The target is an acyl carrier protein from Lachnospiraceae: MKDVKGTIIRIIAEYLDKDESELSGASTFKEIGLDSLDIMELVMQMQEELDCEVQLSQNITTIDSLVELIENQSADQATA

The starting binder is an antibody Fv: VH: EVQLVESGGGLVKPGGSLKLSCAASGFDFSERWMSWVRQSPEKRLEWVATIESDGGSTYYPDSVKGRFTISRDNAKNTLYLQMSSLRSDDTAIYYCTRTNRFTGRPAYWGQGTILTVSS VL: DIVVTQSPKFMSTSAGDRVSITCKARQDIGLYLNWYQQKPGQSPKLLIYRADRRNTGVPDRFTGSGSGTDFTLTISSVQSEDVADYFCQQAGSYPFTFGAGTKLELK

In silico complex, binder last:
Amino acid sequence: MKDVKGTIIRIIAEYLDKDESELSGASTFKEIGLDSLDIMELVMQMQEELDCEVQLSQNITTIDSLVELIENQSADQATA
Amino acid sequence: EVQLVESGGGLVKPGGSLKLSCAASGFDFSERWMSWVRQSPEKRLEWVATIESDGGSTYYPDSVKGRFTISRDNAKNTLYLQMSSLRSDDTAIYYCTRTNRFTGRPAYWGQGTILTVSS
Amino acid sequence: DIVVTQSPKFMSTSAGDRVSITCKARQDIGLYLNWYQQKPGQSPKLLIYRADRRNTGVPDRFTGSGSGTDFTLTISSVQSEDVADYFCQQAGSYPFTFGAGTKLELK
């Protein structure tokens, strides 16, 4: 069973060279130094690891909002 | 805090072999890519090996390919570099690094261990 | 292998001055250029990744810029603790390669 939230947090932490415990879901991408190109690359990796497709909408600004988006979209795509 | 501690360096004659170790702590070792980077006496930095988090894939430059083997024991949080057919130009400080697979950067470096290859 | 050429090899400057170090890749490497600082007796420390992103804890006076083949590390107001060797590293393709280094000293 894939842990979607755990996977997203781990990928972001690895990209930032941080431990997972150093990240807060409420942190904005700007505060932690991620721009839109960083987010696009991270989402591509998340799609690969989670075996899902993700359509980014505007106004994804925090780690929690990205986690929620991916959880909702992967649940809509899931056949299991 | 991330700590990387190398050991196993020493003096070796040309043609000899040596195995370096790196003890990792302060992070989930099994989830991170690791690398070895060396620095010559002239201070030239050279990447020498990378291993993926599960040990499934390894990467080497041509200068060491076939002579060096990177490996890891995730149960012991330990990274290794097995070196053979050593030459004088392998003389260097060898750094254990935690490498970011996305940007190719070693953001965390150990203190290094010294290998001297000399007659 | 992608050769990266770093200049100058040596720089002597005064505290408070603005200095720039350049790194030129022989091939287009996009944004995949990293910068490191190495103080005497220490291992290298990551300053800048992906051309212009400061690593955590790196002071604002360190700025990376450039893309493609030409990259610059700028220190806007040199401090005494900035005396070090500086290295660039391309990560556009394996094998990852480093510049020969720049030694920064204060007068």

The site combines helical residues R10, I11, E14, Y15, L16, L37, D38, E41, L42 and Q45 with loop residues D17, K18, G33 and D35. Binder residues are marked HC (heavy chain) or LC (light chain) and numbered sequentially along each chain; unmarked residues are the target's.

All structures and outcomes here are computed rather than measured, so real binding may differ. Each variant is made from the best design so far, the incumbent, and compared with it.

## Variant 1: Three CDR-H3 positions

Problem: The starting antibody cannot be placed reliably on the target, so its contacts are unknown. What do HC N100D, HC R105L and HC Y108S do?

Solution: Predicted affinity is lower, and the placement stays uncertain. Adding an acid and removing an arginine may be a poor match for this acidic site.

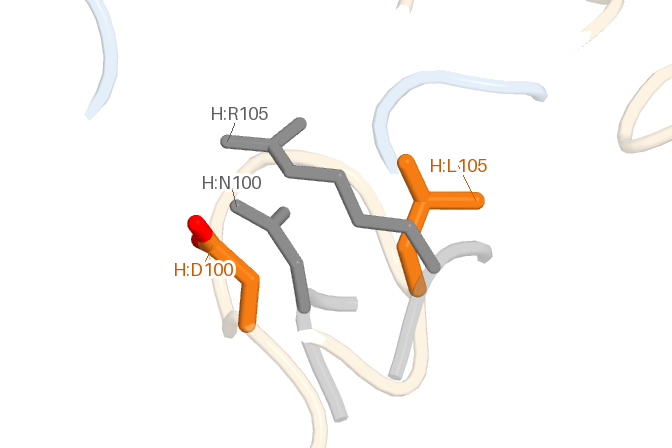
HC N100D and HC R105L, with the old binder overlaid on the new pose; close-ups show old side chains gray, new ones orange and target residues blue, though none is near enough here. The close-ups each come from a single predicted structure, whose polar contacts are dashed; a bond that most other predictions lack is treated as absent in the text.

## Variant 2: Two serines and a lysine

Problem: With no contacts yet to go on, how do HC T103S and HC A107S in CDR-H3 fare alongside LC R53K in CDR-L2?

Solution: They bring a predicted gain and become the incumbent. A defined pose emerges: HC S107 hydrogen-bonds to D17, while LC K53 forms salt bridges with D35 and D38 and bonds to the G33 backbone. HC S103 has no consistent partner. The polar contacts plausibly help, but no mutation can be credited alone.

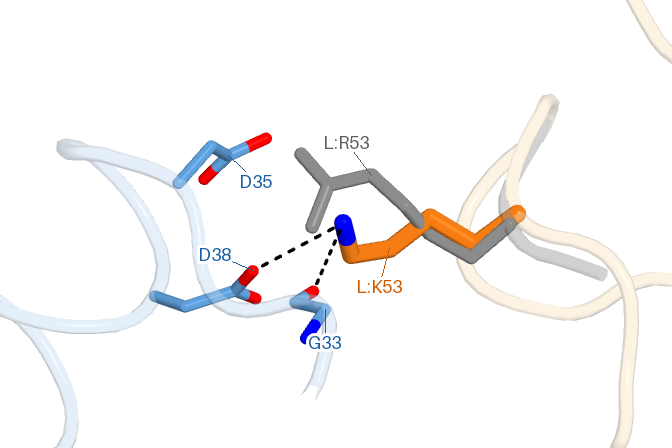
LC R53K beside G33, D35 and D38.

## Variant 3: CDR-H1 and CDR-L1

Problem: In CDR-H1, HC E31 lies against R10 and near the like-charged E20, while HC R32 touches E14 and bonds to the K18 backbone. LC Y32, in CDR-L1, grazes E41. What follows from HC E31L, HC R32S and LC Y32W?

Solution: A large predicted loss, with no dependable pose. Lost polar contacts or the tryptophan's bulk could be responsible.

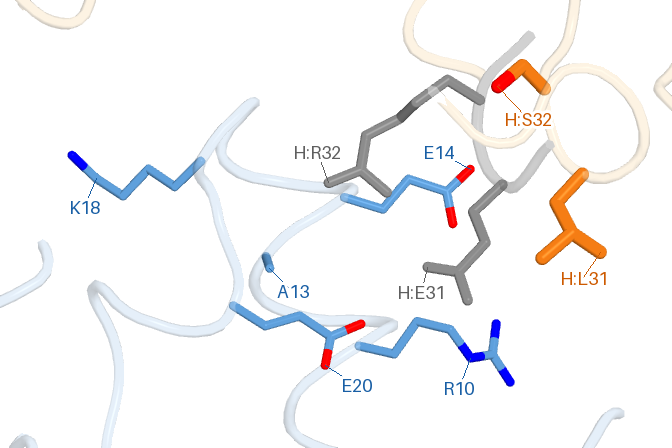
HC E31L and HC R32S with R10, E14, K18 and E20.

## Variant 4: A charge reversal

Problem: HC E31R reverses the charge beside R10 and E20, and LC N55Y replaces a CDR-L2 residue with no regular contact. Does the pair help?

Solution: No, predicted affinity is lower. The complex is too uncertain to show which mutation is responsible.

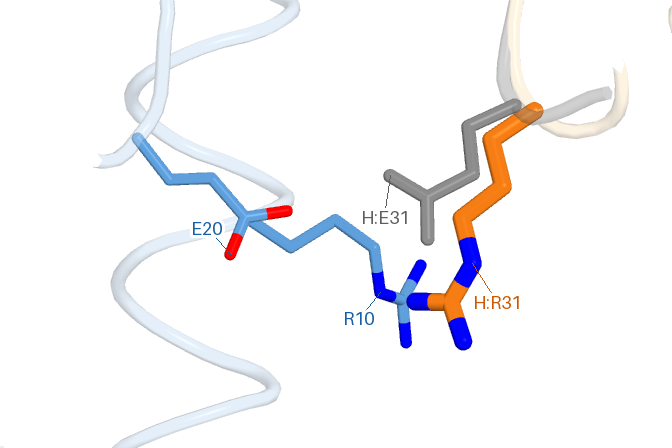
HC E31R near R10 and E20.

## Variant 5: The reversal with another partner

Problem: What if HC E31R, again next to R10 and E20, comes with LC F96W, at a CDR-L3 position that does not engage the target?

Solution: Predicted affinity is higher, and both mutations carry forward. HC R31 rests against R10 despite their shared charge, and LC W96 makes no lasting contact. The contacts do not explain the gain.

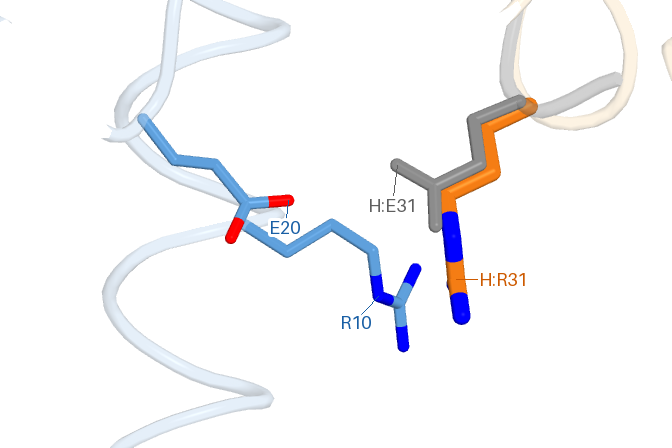
HC E31R with R10 and E20.

## Variant 6: Two hydrophobic residues

Problem: HC R32 touches E14 and bonds to the K18 backbone; HC P106, in CDR-H3, has no stable contact. How do HC R32L and HC P106F compare?

Solution: This predicted gain gives a new incumbent. HC L32 keeps the E14 contact without the K18 bond, and HC F106 finds no partner. Elsewhere, HC R98 gains a salt bridge to D17 as HC Y108 loses its bond to that residue's backbone. The benefit may be indirect, through a repositioned CDR-H3.

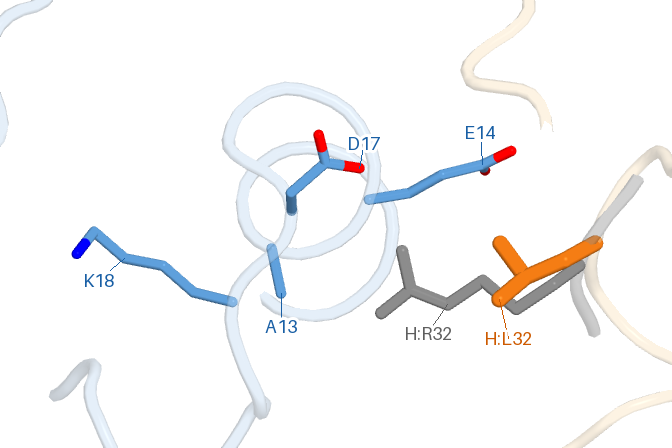
HC R32L among A13, E14, D17 and K18.

## Variant 7: Larger side chains

Problem: In CDR-H3, HC N100 hydrogen-bonds to D17 and the backbones of E14 and Y15, and HC F102 lies against E14, Y15, E41 and Q45. LC K53 holds G33, D35 and D38. What happens with HC N100R, HC F102Y and LC K53R?

Solution: Predicted affinity is much lower, and the pose becomes unreliable. One possible cause is that a long arginine cannot reproduce asparagine's close-range bonds, though the other mutations may contribute.

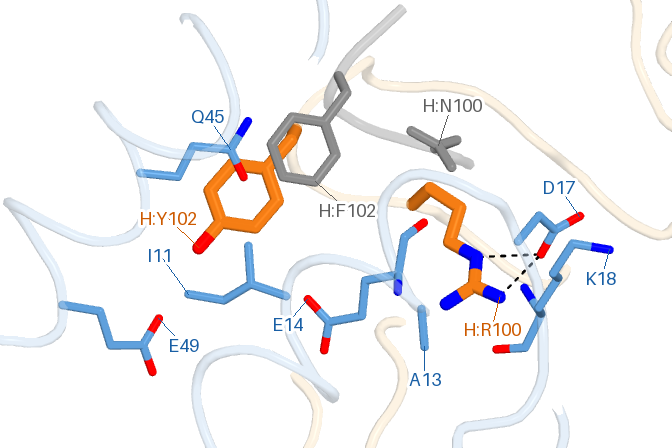
HC F102Y and HC N100R with target residues including I11, E14, D17 and Q45.

## Variant 8: Valine at HC 105

Problem: HC R105, in CDR-H3, forms a salt bridge with D17 and bonds to the Y15 backbone. What does HC R105V do alone?

Solution: It causes a large predicted loss. Valine makes neither interaction, HC N100 lets go of D17, and HC R101 loses its bond to Q45. The arginine appears both to grip the target and to position its neighbours.

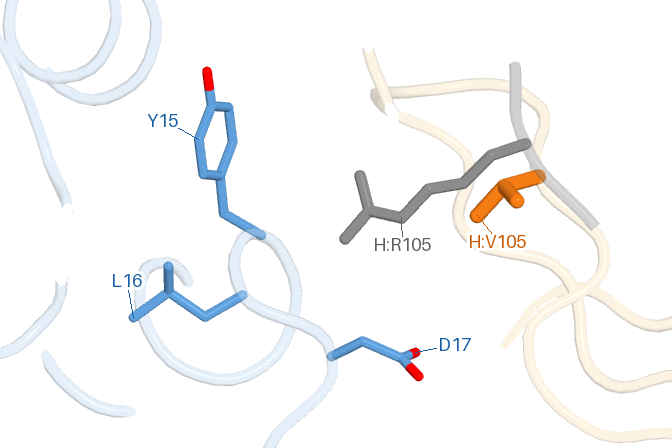
HC R105V beside Y15, L16 and D17.

## Variant 9: Lysine in CDR-H2

Problem: HC S57 has no regular contact with the target. Does the positive charge of HC S57K matter?

Solution: Predicted affinity is about the same, so the incumbent stays. Lysine finds no partner either, suggesting that extra charge does little away from the site's acids.

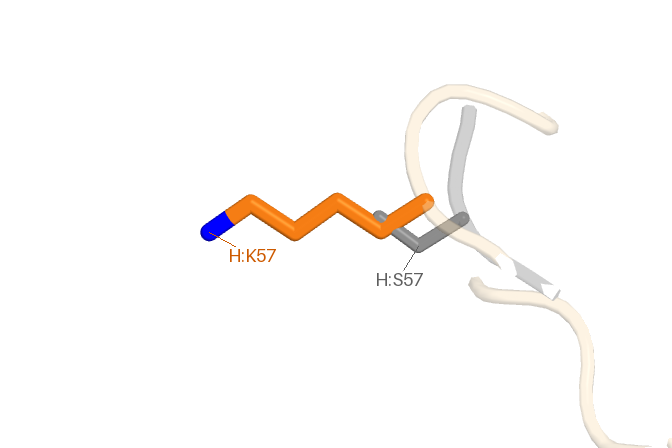
HC S57K, with no target residue close enough to draw.

## Variant 10: Neutral residues in CDR-L2

Problem: LC R50 and LC K53 both pair with D35 and D38, and the lysine also bonds to G33. How do LC R50N and LC K53M fare?

Solution: The result is a predicted loss. LC N50 hydrogen-bonds to Y15 and LC M53 only brushes G33, which probably cannot make up for the missing salt bridges.

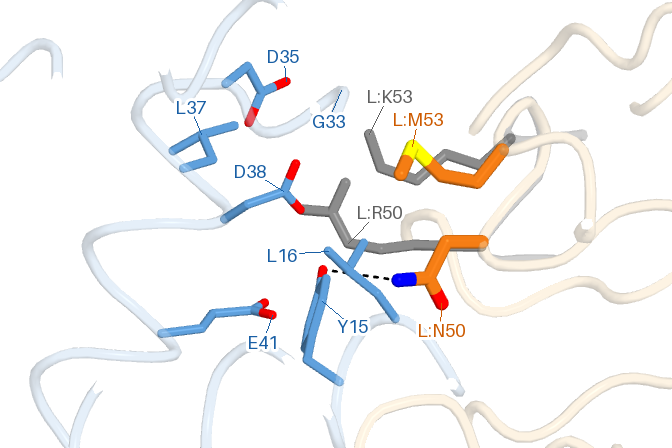
LC R50N and LC K53M with Y15, G33, D35 and D38.

## Variant 11: Arginines to tyrosines

Problem: HC R101, in CDR-H3, pairs with E14 and bonds to Q45, while LC R50 pairs with D35 and D38. What comes of HC R101Y with LC R50Y?

Solution: Predicted affinity falls sharply, and no clear pose remains. Tyrosine can donate a hydrogen bond but has no positive charge, so lost salt bridges at two acidic patches are a likely cause.

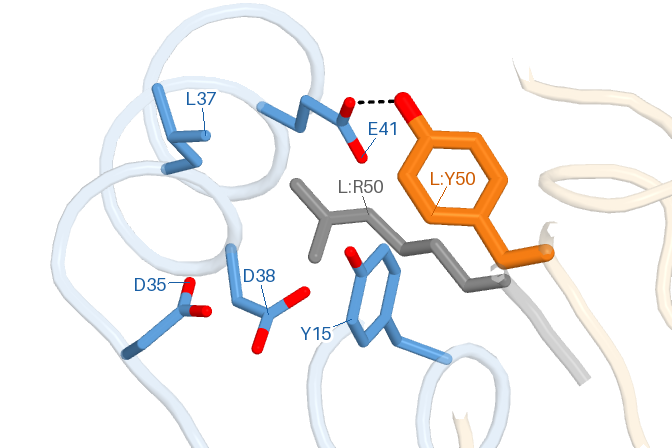
LC R50Y near Y15, D35, D38 and E41.

## Variant 12: Isoleucine and histidine

Problem: HC F102 contacts E14, Y15, E41 and Q45, and LC R50 bridges D35 and D38. What is the effect of HC F102I with LC R50H?

Solution: There is little predicted change, and neither is kept. HC I102 sits against Y15, L42 and Q45, and LC H50 trades the salt bridges for contact with E41. LC Y32 and LC Y49 gain packing while HC R31, HC L32 and HC N100 lose some, and LC D52 nears the like-charged D35. These shifts may roughly cancel.

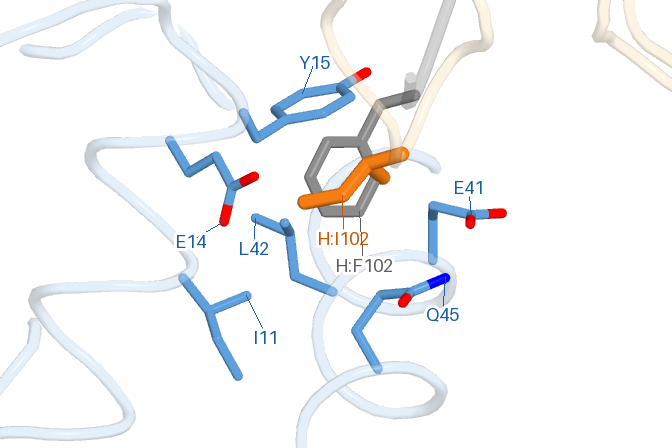
HC F102I among I11, E14, Y15, E41, L42 and Q45.

## Variant 13: Around D17

Problem: HC N100 and HC S107 both hydrogen-bond to D17, and the asparagine also holds the E14 and Y15 backbone. How do HC N100T and HC S107F perform?

Solution: The predicted loss is large, with no trustworthy pose. Phenylalanine lacks serine's hydroxyl and threonine is shorter than asparagine, so either could disrupt the bonds around D17.

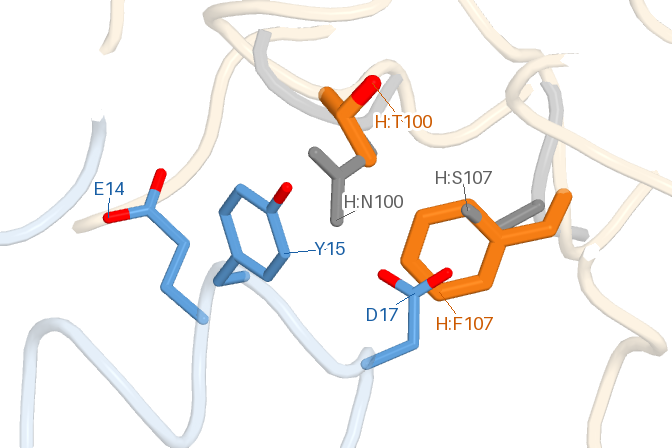
HC N100T and HC S107F overlaid on the incumbent's pose, with E14, Y15 and D17.

## Variant 14: HC 31 and HC 100

Problem: HC R31 rests on R10, and HC N100 bonds to E14, Y15 and D17. What do HC R31Y and HC N100R bring?

Solution: Predicted affinity is far lower, and the placement is again uncertain. Every variant replacing HC N100 has lost ground, which suggests its small amide matters, although it is never mutated alone.

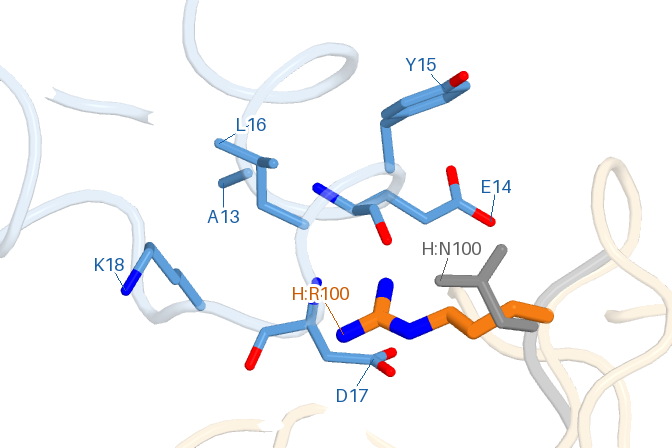
HC N100R overlaid on the incumbent's pose, near E14, Y15 and D17.

## Variant 15: A methyl group at HC 103

Problem: HC S103 has no consistent contact. What happens when HC S103T restores the starting residue in CDR-H3?

Solution: A predicted gain makes this the incumbent. HC T103 now touches Y15, probably thanks to its extra methyl group, while HC N100 loses its packing against D17 but keeps the hydrogen bond. Variant 2 may thus have improved despite its serine here.

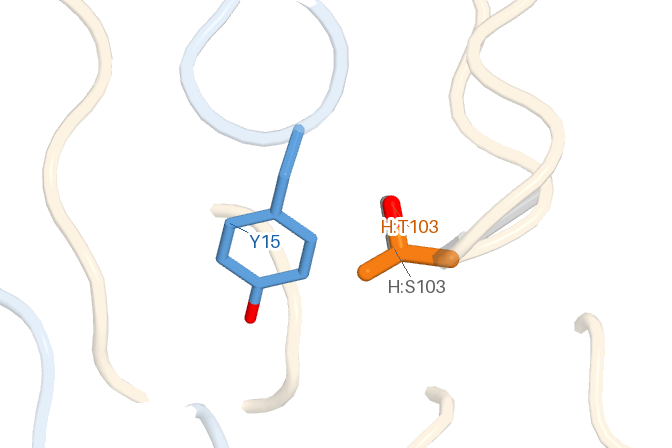
HC S103T beside Y15.

## Variant 16: Valine in CDR-L1

Problem: LC I29 does not engage the target. Does shortening it with LC I29V make a difference?

Solution: Predicted affinity is essentially unchanged, and the incumbent stands. Valine makes no regular contact either, and presumably supports the loop similarly.

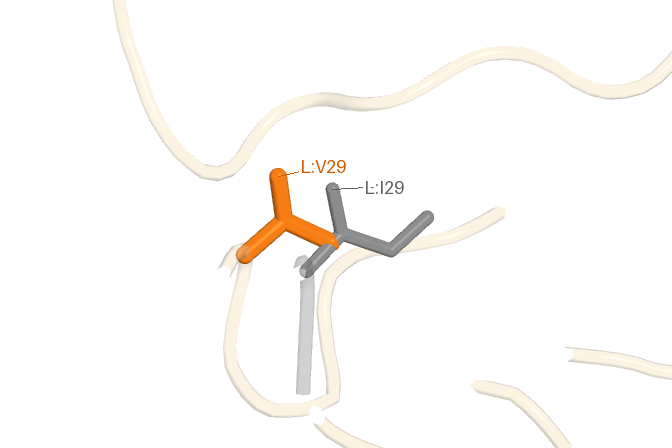
LC I29V, with no target residue near enough to show.

## Variant 17: Moving a glutamate

Problem: HC R31 lies against the like-charged R10, and HC E52, in CDR-H2, has no stable partner. What about HC R31E with HC E52T?

Solution: The prediction is about level, so neither is adopted. HC E31 sits near E20, and HC T52 remains unengaged. With R10 and E20 both nearby, HC 31 may simply exchange one repulsion for another.

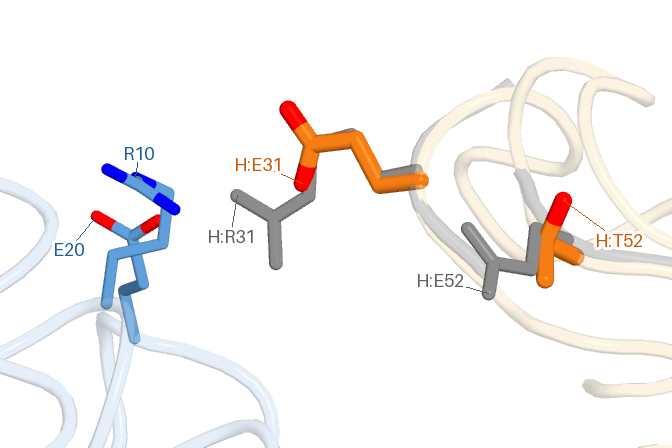
HC R31E and HC E52T, with R10 and E20.

## Variant 18: Histidine at LC 32

Problem: LC Y32 now hydrogen-bonds to E41. How does LC Y32H fare?

Solution: Predicted affinity holds steady, and the incumbent remains. Histidine has no lasting contact, so the bond to E41 seems to contribute little.

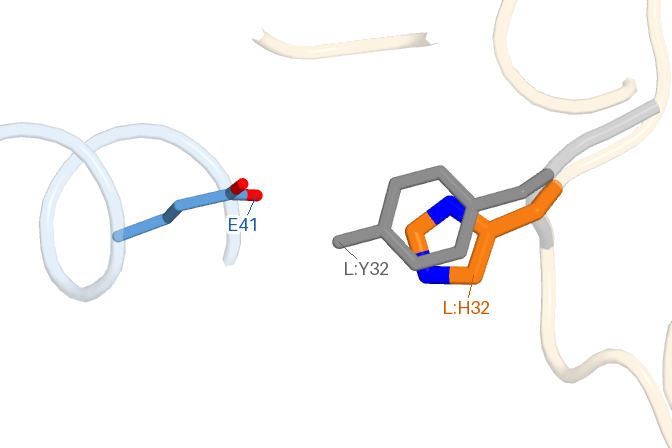
LC Y32H beside E41.

## What this target wants

The best design is variant 15: VH: EVQLVESGGGLVKPGGSLKLSCAASGFDFSRLWMSWVRQSPEKRLEWVATIESDGGSTYYPDSVKGRFTISRDNAKNTLYLQMSSLRSDDTAIYYCTRTNRFTGRFSYWGQGTILTVSS VL: DIVVTQSPKFMSTSAGDRVSITCKARQDIGLYLNWYQQKPGQSPKLLIYRADKRNTGVPDRFTGSGSGTDFTLTISSVQSEDVADYFCQQAGSYPWTFGAGTKLELK

It carries HC E31R, HC R32L, HC P106F, HC A107S, LC R53K and LC F96W. Its predicted affinity is far higher than at the start, though confidence in the modelled interface is only moderate.

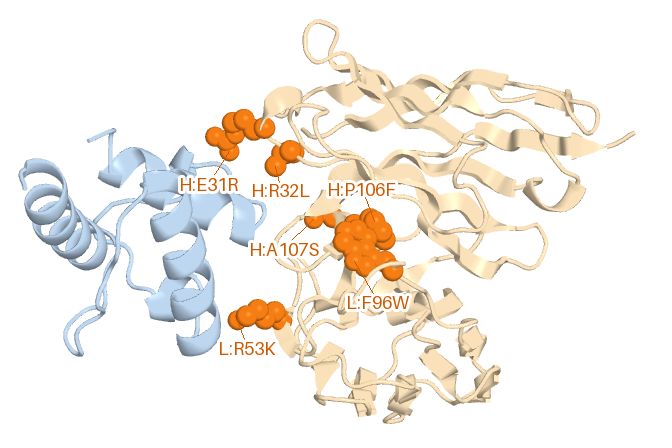
The final complex, with the target pale blue, the binder pale orange and side chains that differ from the start as orange spheres.

The predictions favor positive charges and hydrogen-bond donors placed directly against the target's acids. CDR-H3 carries most of the interface: HC R98 and HC R105 form salt bridges with D17, the compact HC N100 and HC S107 hydrogen-bond to it, and HC R101 reaches E14 and Q45. Of these, only HC R105 is tested alone. At D35 and D38, the preference is for basic residues such as LC R50 and LC K53, although histidine at LC 50 is tolerated alongside HC F102I.

Around Y15, the predictions favor nonpolar packing, with a hydrophobic side chain at HC 102 and threonine over serine at HC 103. Changes away from the interface, as at HC 57 and LC 29, offer little. What the predictions suggest avoiding is neutralizing the arginines that contact the target from CDR-H3, removing both CDR-L2 charges that face D35 and D38, or putting bulky side chains in place of the small polar ones around D17.